# Shaping a minibinder against a CGNR zinc finger protein

The target is a CGNR zinc finger domain-containing protein from Euzebya, possibly just one domain of it. Its binding site is an arginine-rich surface formed by a loop and the helix that follows.

Target sequence: MDYGHYTTRTMAETVGLANALANADETPDDDVIRDLVKRFEVGDDPLDIDGLSHLAGRLRQVFTAEALDEKVRVLNDLIALYQPHPHVVDHDGQGYHMHYVPPSAGHLRCIGASMTMALALVLCDYGADRLGVCPACDDVFVDTTRNGRQRFCSRTCANRVHVAAHRARSSGGDEA

Starting minibinder, 67 residues: PPIDIDDYDSNEALAAAIIAFLEANEGYDFEEYRETLEAIAEGDMDDDDAEEEAYMHADGIEEEFGQ

Backbone model:
């Protein structure tokens, strides 16, 4: 599935932030967090860990909320909070496309606005069914498969569960 | 793409093609996944699990090798 240039790049960052700050047992080292958001050019500025953790938790709620109406409410709350500023750009000479990064906002608002818009575009253009929670590790993911039936966040989680189920069936089936 | 999912009529055929491709090409370590891929190719896995695993591998091959 091709979600477009802006959405694809920002979606990976969004999933990464949500998992690292809202699902992990411990807050990652600053270097890990800086790498997750490096496209937003935080530079040497202090990381707003409390703000990023709040953002990550709200982004995660978009995935984990069971009702479509709740997913939409959380997205609209995030849109109101971070106030994305749509504009048309020709980044890297690849043609005109939409960006949602406010030109003069602080780093947290730039990150929050961009990531909120990426999730909103996936939900609106491809459907909320694309927003998943992995049953093996509880990480969130966006389903990029053509058939829209991805259940696990990664090949690693999927294979671990599939191989265990296959081995259990084969061991039991051999005796039956 | 190196593996076009639409070229295969079944998860068995798709998994067989995935195995054949990965054996012929370096840069994608699939030994961890070989047991399940072979089970899929032999029709020895739940259909939903087989589809999910095979499709994720085809997507991974496209990401690593494809254009």
């Amino acid at each position: 599935m091709d979600y477009g240039h802006y959405t694809t790049r920002t979606m990976a960052e969004t999933v990464g932030l949500a998992n690292a700050l809202a699902n992990a047992d411990e807050t990652p080292d600053d270097d890990v967090i800086r790498d997750l958001v490096k496209r937003f050019e935080v530079g040497d500025d202090p990381l707003d860990i409390d703000g990023l953790s709040h953002l990550a938790g709200r982004l995660r709620q978009v995935f984990t909320a069971e009702a479509l109406d709740e997913k939409v409410r959380v997205l609209n709350d995030l849109i109101a909070l971070y106030q994305p500023h749509p504009h048309v750009v020709d980044h890297d000479g690849q043609g005109y496309h939409m960006h949602y990064v406010p030109p003069s906002a602080g780093h947290l608002r730039c990150i929050g606005a961009s990531m909120t818009m990426a999730l909103a575009l996936v939900l609106c253009d491809y459907g909320a069914d694309r927003l998943g929670v992995c049953p093996a590790c509880d990480d969130v993911f966006v389903d990029t498969t053509r058939n829209g039936r991805q259940r696990f966040c990664s090949r690693t989680c999927a294979n671990r569960v599939h191989v265990a189920a296959h081995r259990a069936r084969s061991s039991g089936g051999d005796e039956a | 793409p190196p593996i076009d999912i639409d070229d295969y009529d079944s998860n068995e055929a798709l998994a067989a093609a995935i195995i054949a491709f990965l054996e012929a090409n370096e840069g994608y370590d699939f030994e961890e996944y070989r047991e399940t891929l072979e089970a899929i190719a032999e029709g020895d896995m739940d259909d939903d699990d087989a589809e999910e695993e095979a499709y994720m591998h085809a997507d991974g091959i496209e990401e690593e090798f494809g254009q």

All structures and binding outcomes here are computed, not measured. Every target residue mentioned has a three-digit number, and the rest belong to the binder.

The site's loop runs from R146 to S154 and its helix from R155 to R169. Binder helix 2 lies along that helix, while helix 3 reaches both helix and loop. Each mutant is made from the current lead, initially the starting design.

## Along the target helix

Y33N replaces a helix 2 tyrosine that rests against R155 and N159. Predicted affinity is compromised, so the starting design stays. The mutant cannot be placed reliably on the target, but asparagine is probably too small to cover the surface the ring did.

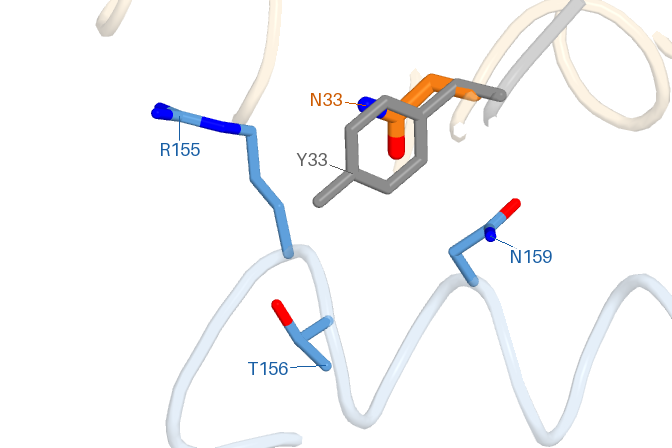
Y33N beside target R155, T156 and N159, with the old side chain gray, the new one orange and target residues blue. Only one of the repeated predictions is pictured each time, with dashes for its possible hydrogen bonds; the text counts only contacts that most of the models share.

E35K, A39G and M45R alter a salt bridge to R167 and the alanine and methionine that touch H166. Modelled binding is greatly diminished, with no dependable bound structure. Added positive charge may repel the target's arginines, and glycine may loosen helix 2.

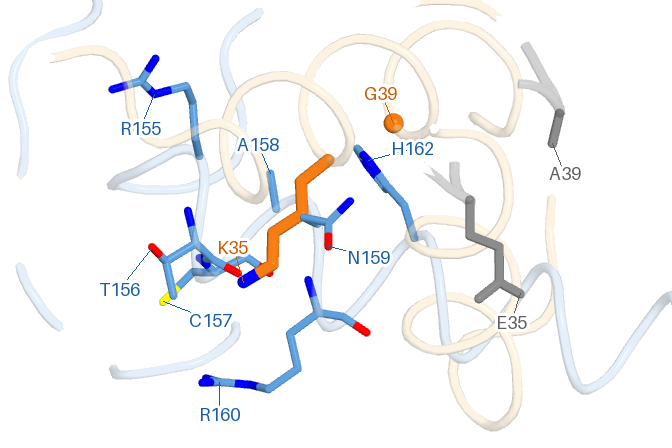
E35K and A39G, overlaid on the earlier pose, with target N159 and H162.

G60H adds a side chain in helix 3, where glycine only grazes R155. Versus the current lead, it is predicted to bind better, and it is carried forward. H60 lies against R155 and hydrogen-bonds to it, probably filling space that glycine left empty. Elsewhere, a backbone hydrogen bond forms between E32 and N159, while those from Y28 to R155 and from E53 to N159 disappear.

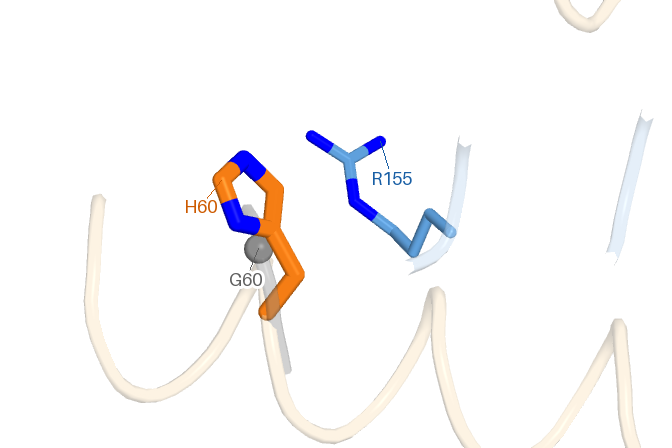
G60H beside target R155.

I3K, Y33L and E63F change a loop residue that brushes R146, the tyrosine against R155 and N159 (now also hydrogen-bonded to T156), and a glutamate with no lasting contact. With these in place, the binder is predicted to fall far below the current lead. Its placement is uncertain, but losing the ring and hydroxyl is a plausible cause, given Y33N.

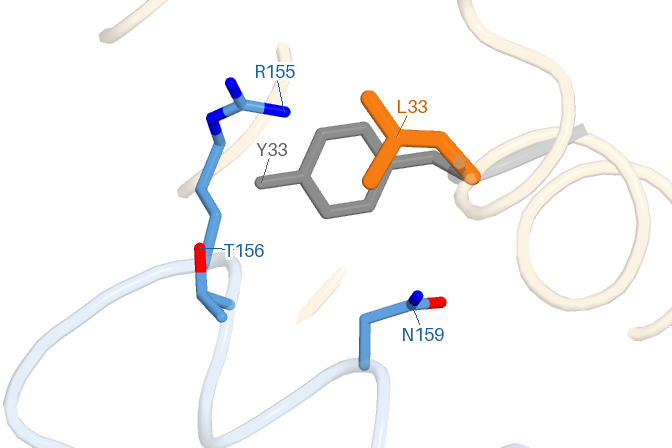
Y33L with target R155, T156 and N159.

## Where target helix meets loop

T36A, E53H and Y55F replace residues that hydrogen-bond to N159, hydrogen-bond to H162 and lean on N147, respectively. Predicted affinity is severely compromised, and no reliable complex emerges. Alanine cannot reproduce threonine's side-chain hydrogen bond, though its share of the loss is unknown.

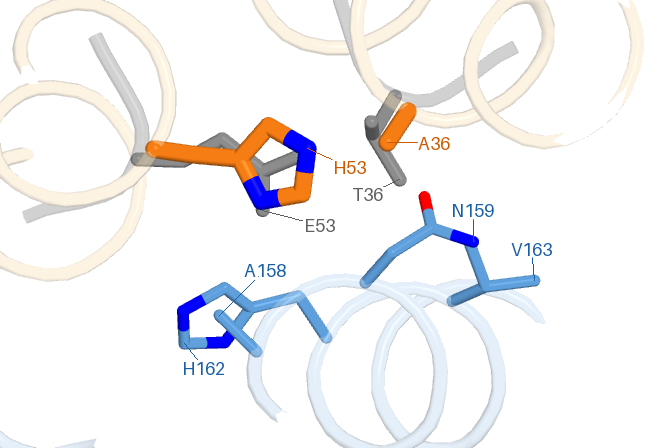
E53H and T36A with target N159, H162 and V163.

Y33L, Y55K and E62Q change the tyrosine at R155 and N159, the tyrosine at N147, and a salt bridge to R146. This mutant's computed binding is sharply diminished, and its orientation is unresolved. The missing Y33 ring is again suspect, as is a more positive helix 3 facing a basic loop.

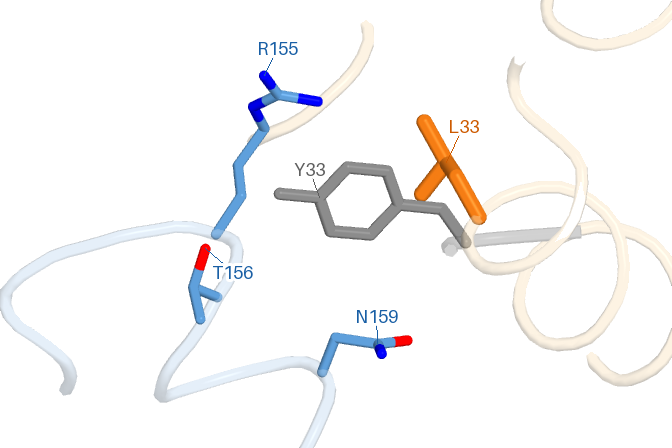
Y33L, overlaid on the earlier pose, near target R155, T156 and N159.

T36R and D44E alter hydrogen-bond partners of N159 and H166. They come with E52M, at a glutamate that pairs with R151 and hydrogen-bonds to its backbone and to H162. Versus the current lead, predicted binding is far worse, without a trustworthy structure. Methionine cannot supply those polar bonds, and arginine may crowd position 36.

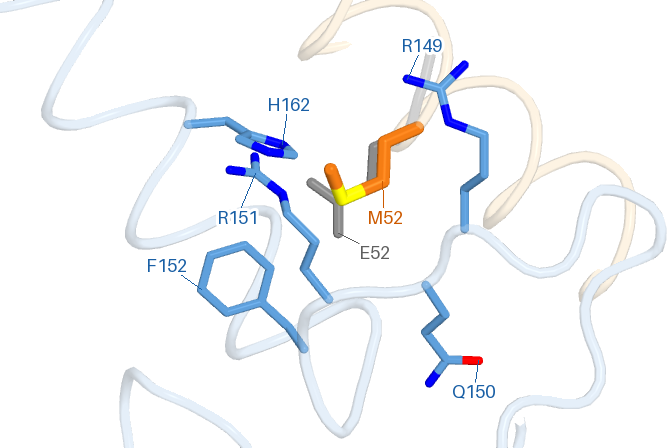
E52M, overlaid on the earlier pose, with target R151, F152 and H162.

E51K, E52Y and H57Y replace the salt-bridge partner of R149, the glutamate holding R151, and a histidine hydrogen-bonded to R155. With them, the binder is expected to underperform the current lead badly. No clear binding mode appears, but trading acids for a lysine and a ring probably suits the basic loop poorly.

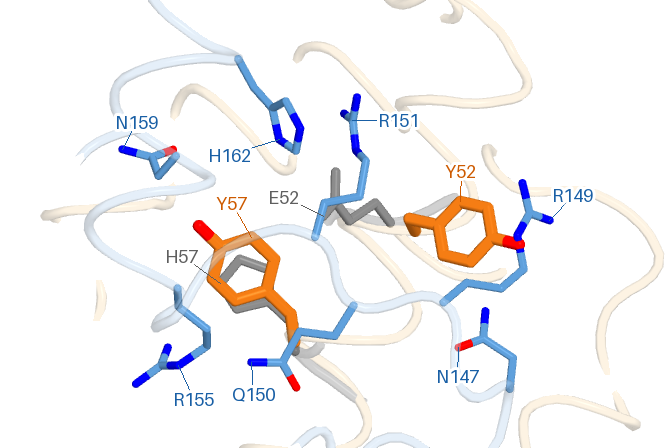
E52Y and H57Y, overlaid on the earlier pose, with target R149, R151 and R155.

## Around target A158

E35I, E53M and M56F change a glutamate touching V163 and paired with R167, a glutamate at N159 and H162, and a methionine against Q150, S154 and R155. Predicted affinity is improved, and all three join G60H in the current lead.

I35 now meets H166, and M53 lies across A158, N159 and H162. F56 keeps its predecessor's partners and adds C153 and A158. The centre of the site seems to reward nonpolar coverage, although no mutation can be credited alone. Y55 also gains contact with T145, while I5 leaves R146, A39 leaves H166, and the backbone hydrogen bond between D44 and H166 is lost.

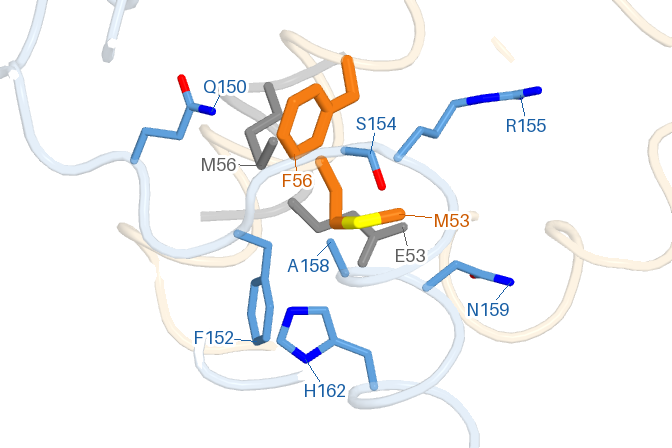
M56F and E53M with target Q150, R155, A158 and H162.

M53L, F56E and H57F alter the residues covering A158 and the histidine bonded to R155. The mutant's modelled binding is greatly diminished, and its contacts cannot be read with confidence. Burying a charge at 56 is probably costly, and phenylalanine at 57 offers no side-chain hydrogen bond.

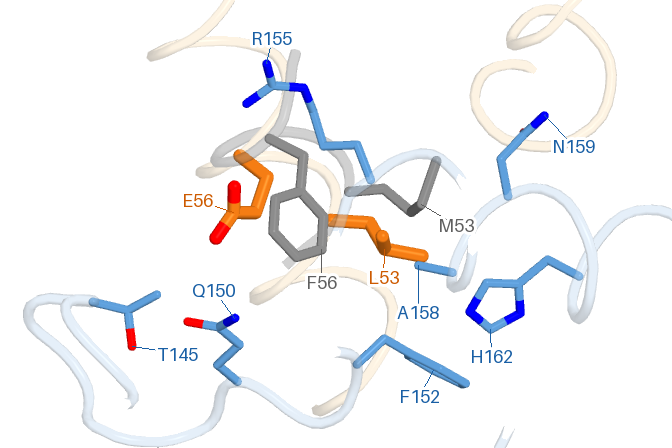
F56E and M53L with target Q150, A158 and N159.

D6E, D49Y and M53V change the salt-bridge partners of R146 and R151 and the methionine spanning A158, N159 and H162. Versus the current lead, predicted binding is far worse, with no settled placement. Tyrosine lacks the charge to pair with R151, while valine has less reach than methionine and favors helices less; either could contribute.

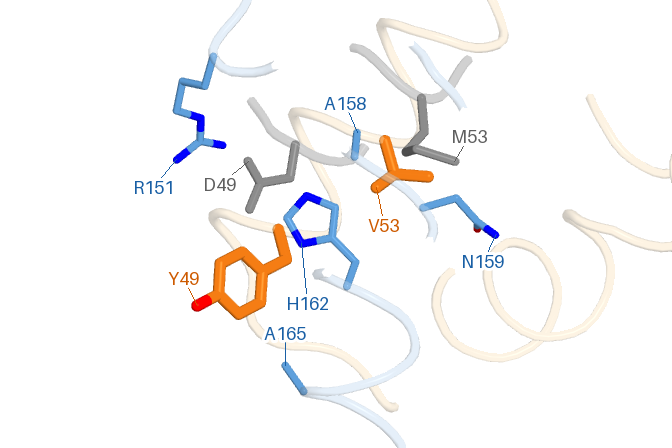
D49Y and M53V with target R151, A158 and H162.

## The rim and beyond

N11P changes a helix 1 residue with no persistent target contact. With it in place, the binder is predicted to underperform the current lead. P11 makes no steady contact either, and a new contact between I35 and V163 does not explain the decline. Proline might disturb the binder's own fold.

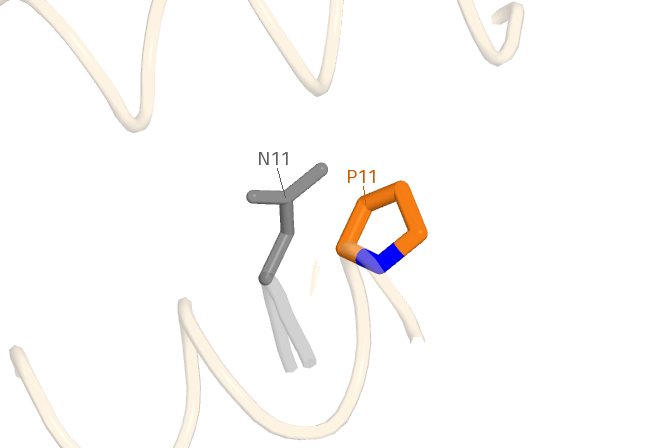
N11P, with no target residue close enough to draw.

A39L and A58L enlarge alanines that have no steady target contact, while Y55D replaces a tyrosine now touching T145 and hydrogen-bonded to T144. Predicted affinity is improved, making this mutant the current lead.

L39 reaches H166, D55 only skims R146, and L58 still lacks a steady partner. E51 takes over from D6 in pairing with R146, and D48 settles against R149. Better coverage of H166, added negative charge or firmer internal packing could each explain the gain.

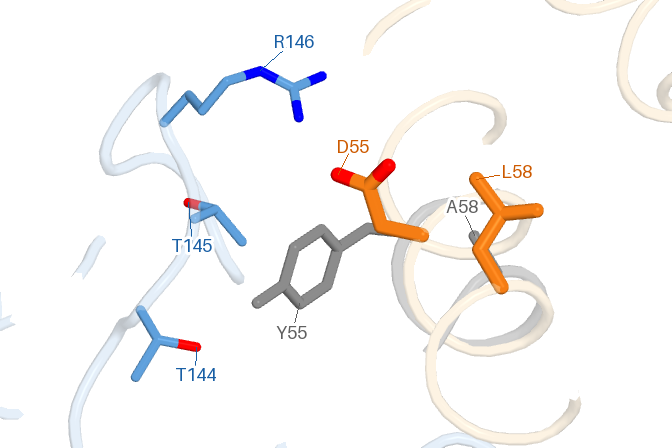
Y55D and A58L with target T144, T145 and R146.

## Around target R155

Y33V, M45Y and H60F change the tyrosine at R155, T156 and N159, a methionine now touching H162, and the histidine against R155. Computed binding is greatly diminished, leaving no credible bound arrangement. The loss fits the other Y33 replacements, though the accompanying mutations may add to it.

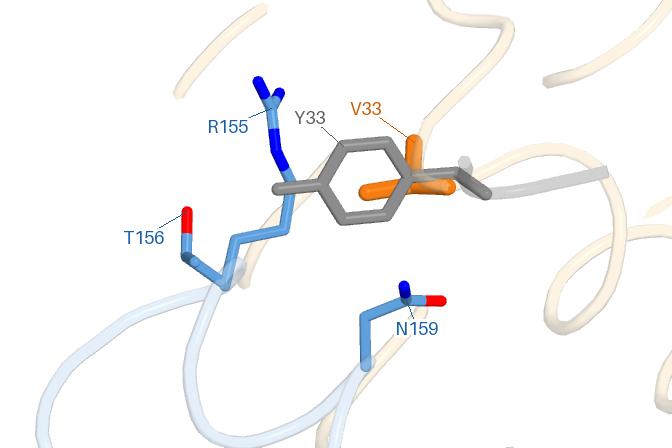
Y33V with target R155, T156 and N159.

H57Q replaces a histidine that touches R155 and hydrogen-bonds to it. Versus the current lead, it is predicted to bind about equally well, and H57 stays. Q57 makes the same kinds of contact, suggesting that a polar group of similar reach can stand in for the ring. Nearby, I35 gains packing with V163 and T36 with N159, while M53 loses H162.

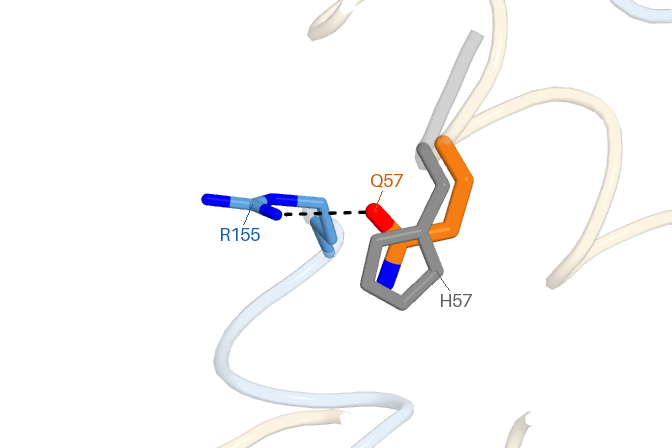
H57Q beside target R155.

## The target loop and H166

I35F, E52K and F56Y alter the isoleucine at H166, the glutamate bonded to the backbone of R151 and F152, and the ring at C153 and A158. With these in place, the binder is predicted to trail the current lead by far, and its position is uncertain. Lysine cannot accept hydrogen bonds from backbone amides, and the larger side chains may fit poorly.

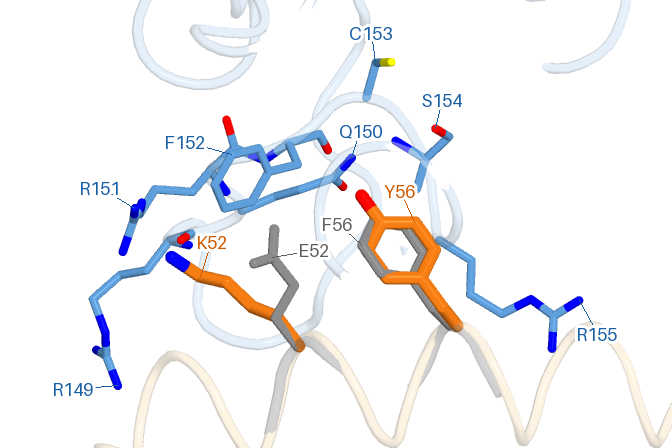
F56Y and E52K, overlaid on the earlier pose, with target R151, F152 and C153.

L39F, E52N and D55N change the leucine on H166, that same glutamate, and the aspartate near R146. Predicted affinity is severely compromised. F39 still meets H166, but N52 touches Q150 and bonds to the backbone of R149 instead of R151 and F152. N55 has no steady contact, E51 loses its bridge to R146, and M53 leaves H162. Shortening residue 52 and removing negative charge are likely contributors.

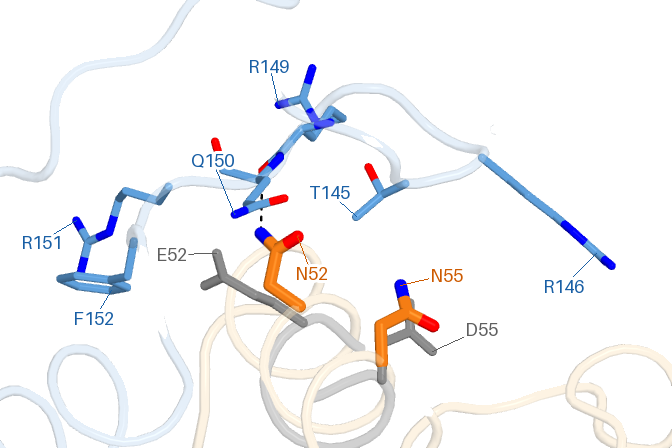
E52N and D55N with target R146, R149, Q150 and R151.

L39H, D48N and F56I replace the leucine on H166, an aspartate paired with R149, and the central phenylalanine. This mutant's modelled binding is greatly diminished. H39 touches and hydrogen-bonds to H166, but N48 only brushes N147 and R149, and I56 misses C153 and A158. I35 also leaves H166, and H57 loses its hydrogen bond to R155. New contacts from N11 to R146, Y28 to R155 and Y33 to T156 apparently cannot offset these losses.

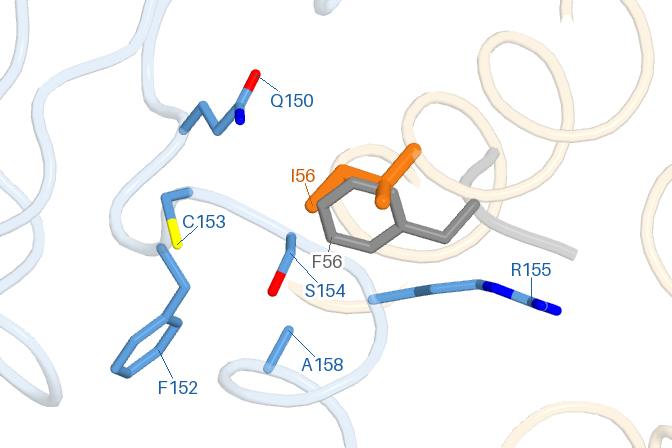
F56I with target Q150, C153, R155 and A158.

## What the interface asks of a binder

The best design carries E35I, A39L, E53M, Y55D, M56F, A58L and G60H. It is predicted to bind far better than the start, with a confidently modelled interface.

Final sequence: PPIDIDDYDSNEALAAAIIAFLEANEGYDFEEYRITLELIAEGDMDDDDAEEMADFHLDHIEEEFGQ

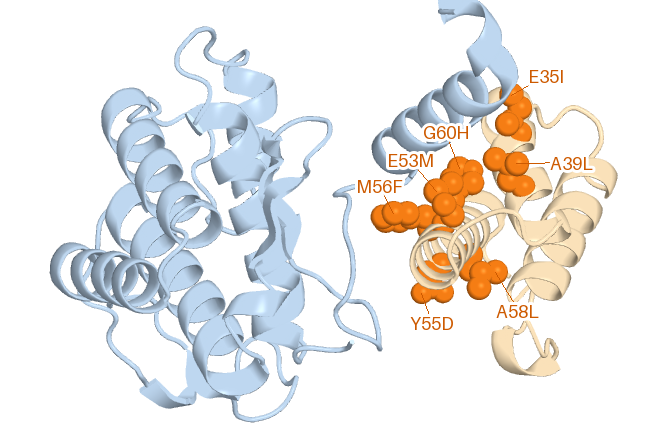
The final complex, with the target pale blue, the binder pale orange and side chains that differ from the start as orange spheres.

The predictions favor a nonpolar centre, with F56 and M53 covering target A158 and its neighbors, and aliphatic I35 and L39 against H166. Around target R155 they favor tyrosine at 33, histidine over glycine at 60, and a hydrogen-bonding histidine or glutamine at 57. Single mutations support these preferences around R155, whereas the others are inferred from combinations.

Facing the target's loop, the predictions favor acids: E52 reaching the backbone of R151 and F152, with D48, D49 and E51 pairing with R149, R151 and R146, respectively. On the target's helix, they favor keeping the small, polar T36 beside N159.

They argue against replacing Y33 or E52, making F56 smaller or more polar, adding positive charge opposite the target's arginines, and putting proline at binder position 11.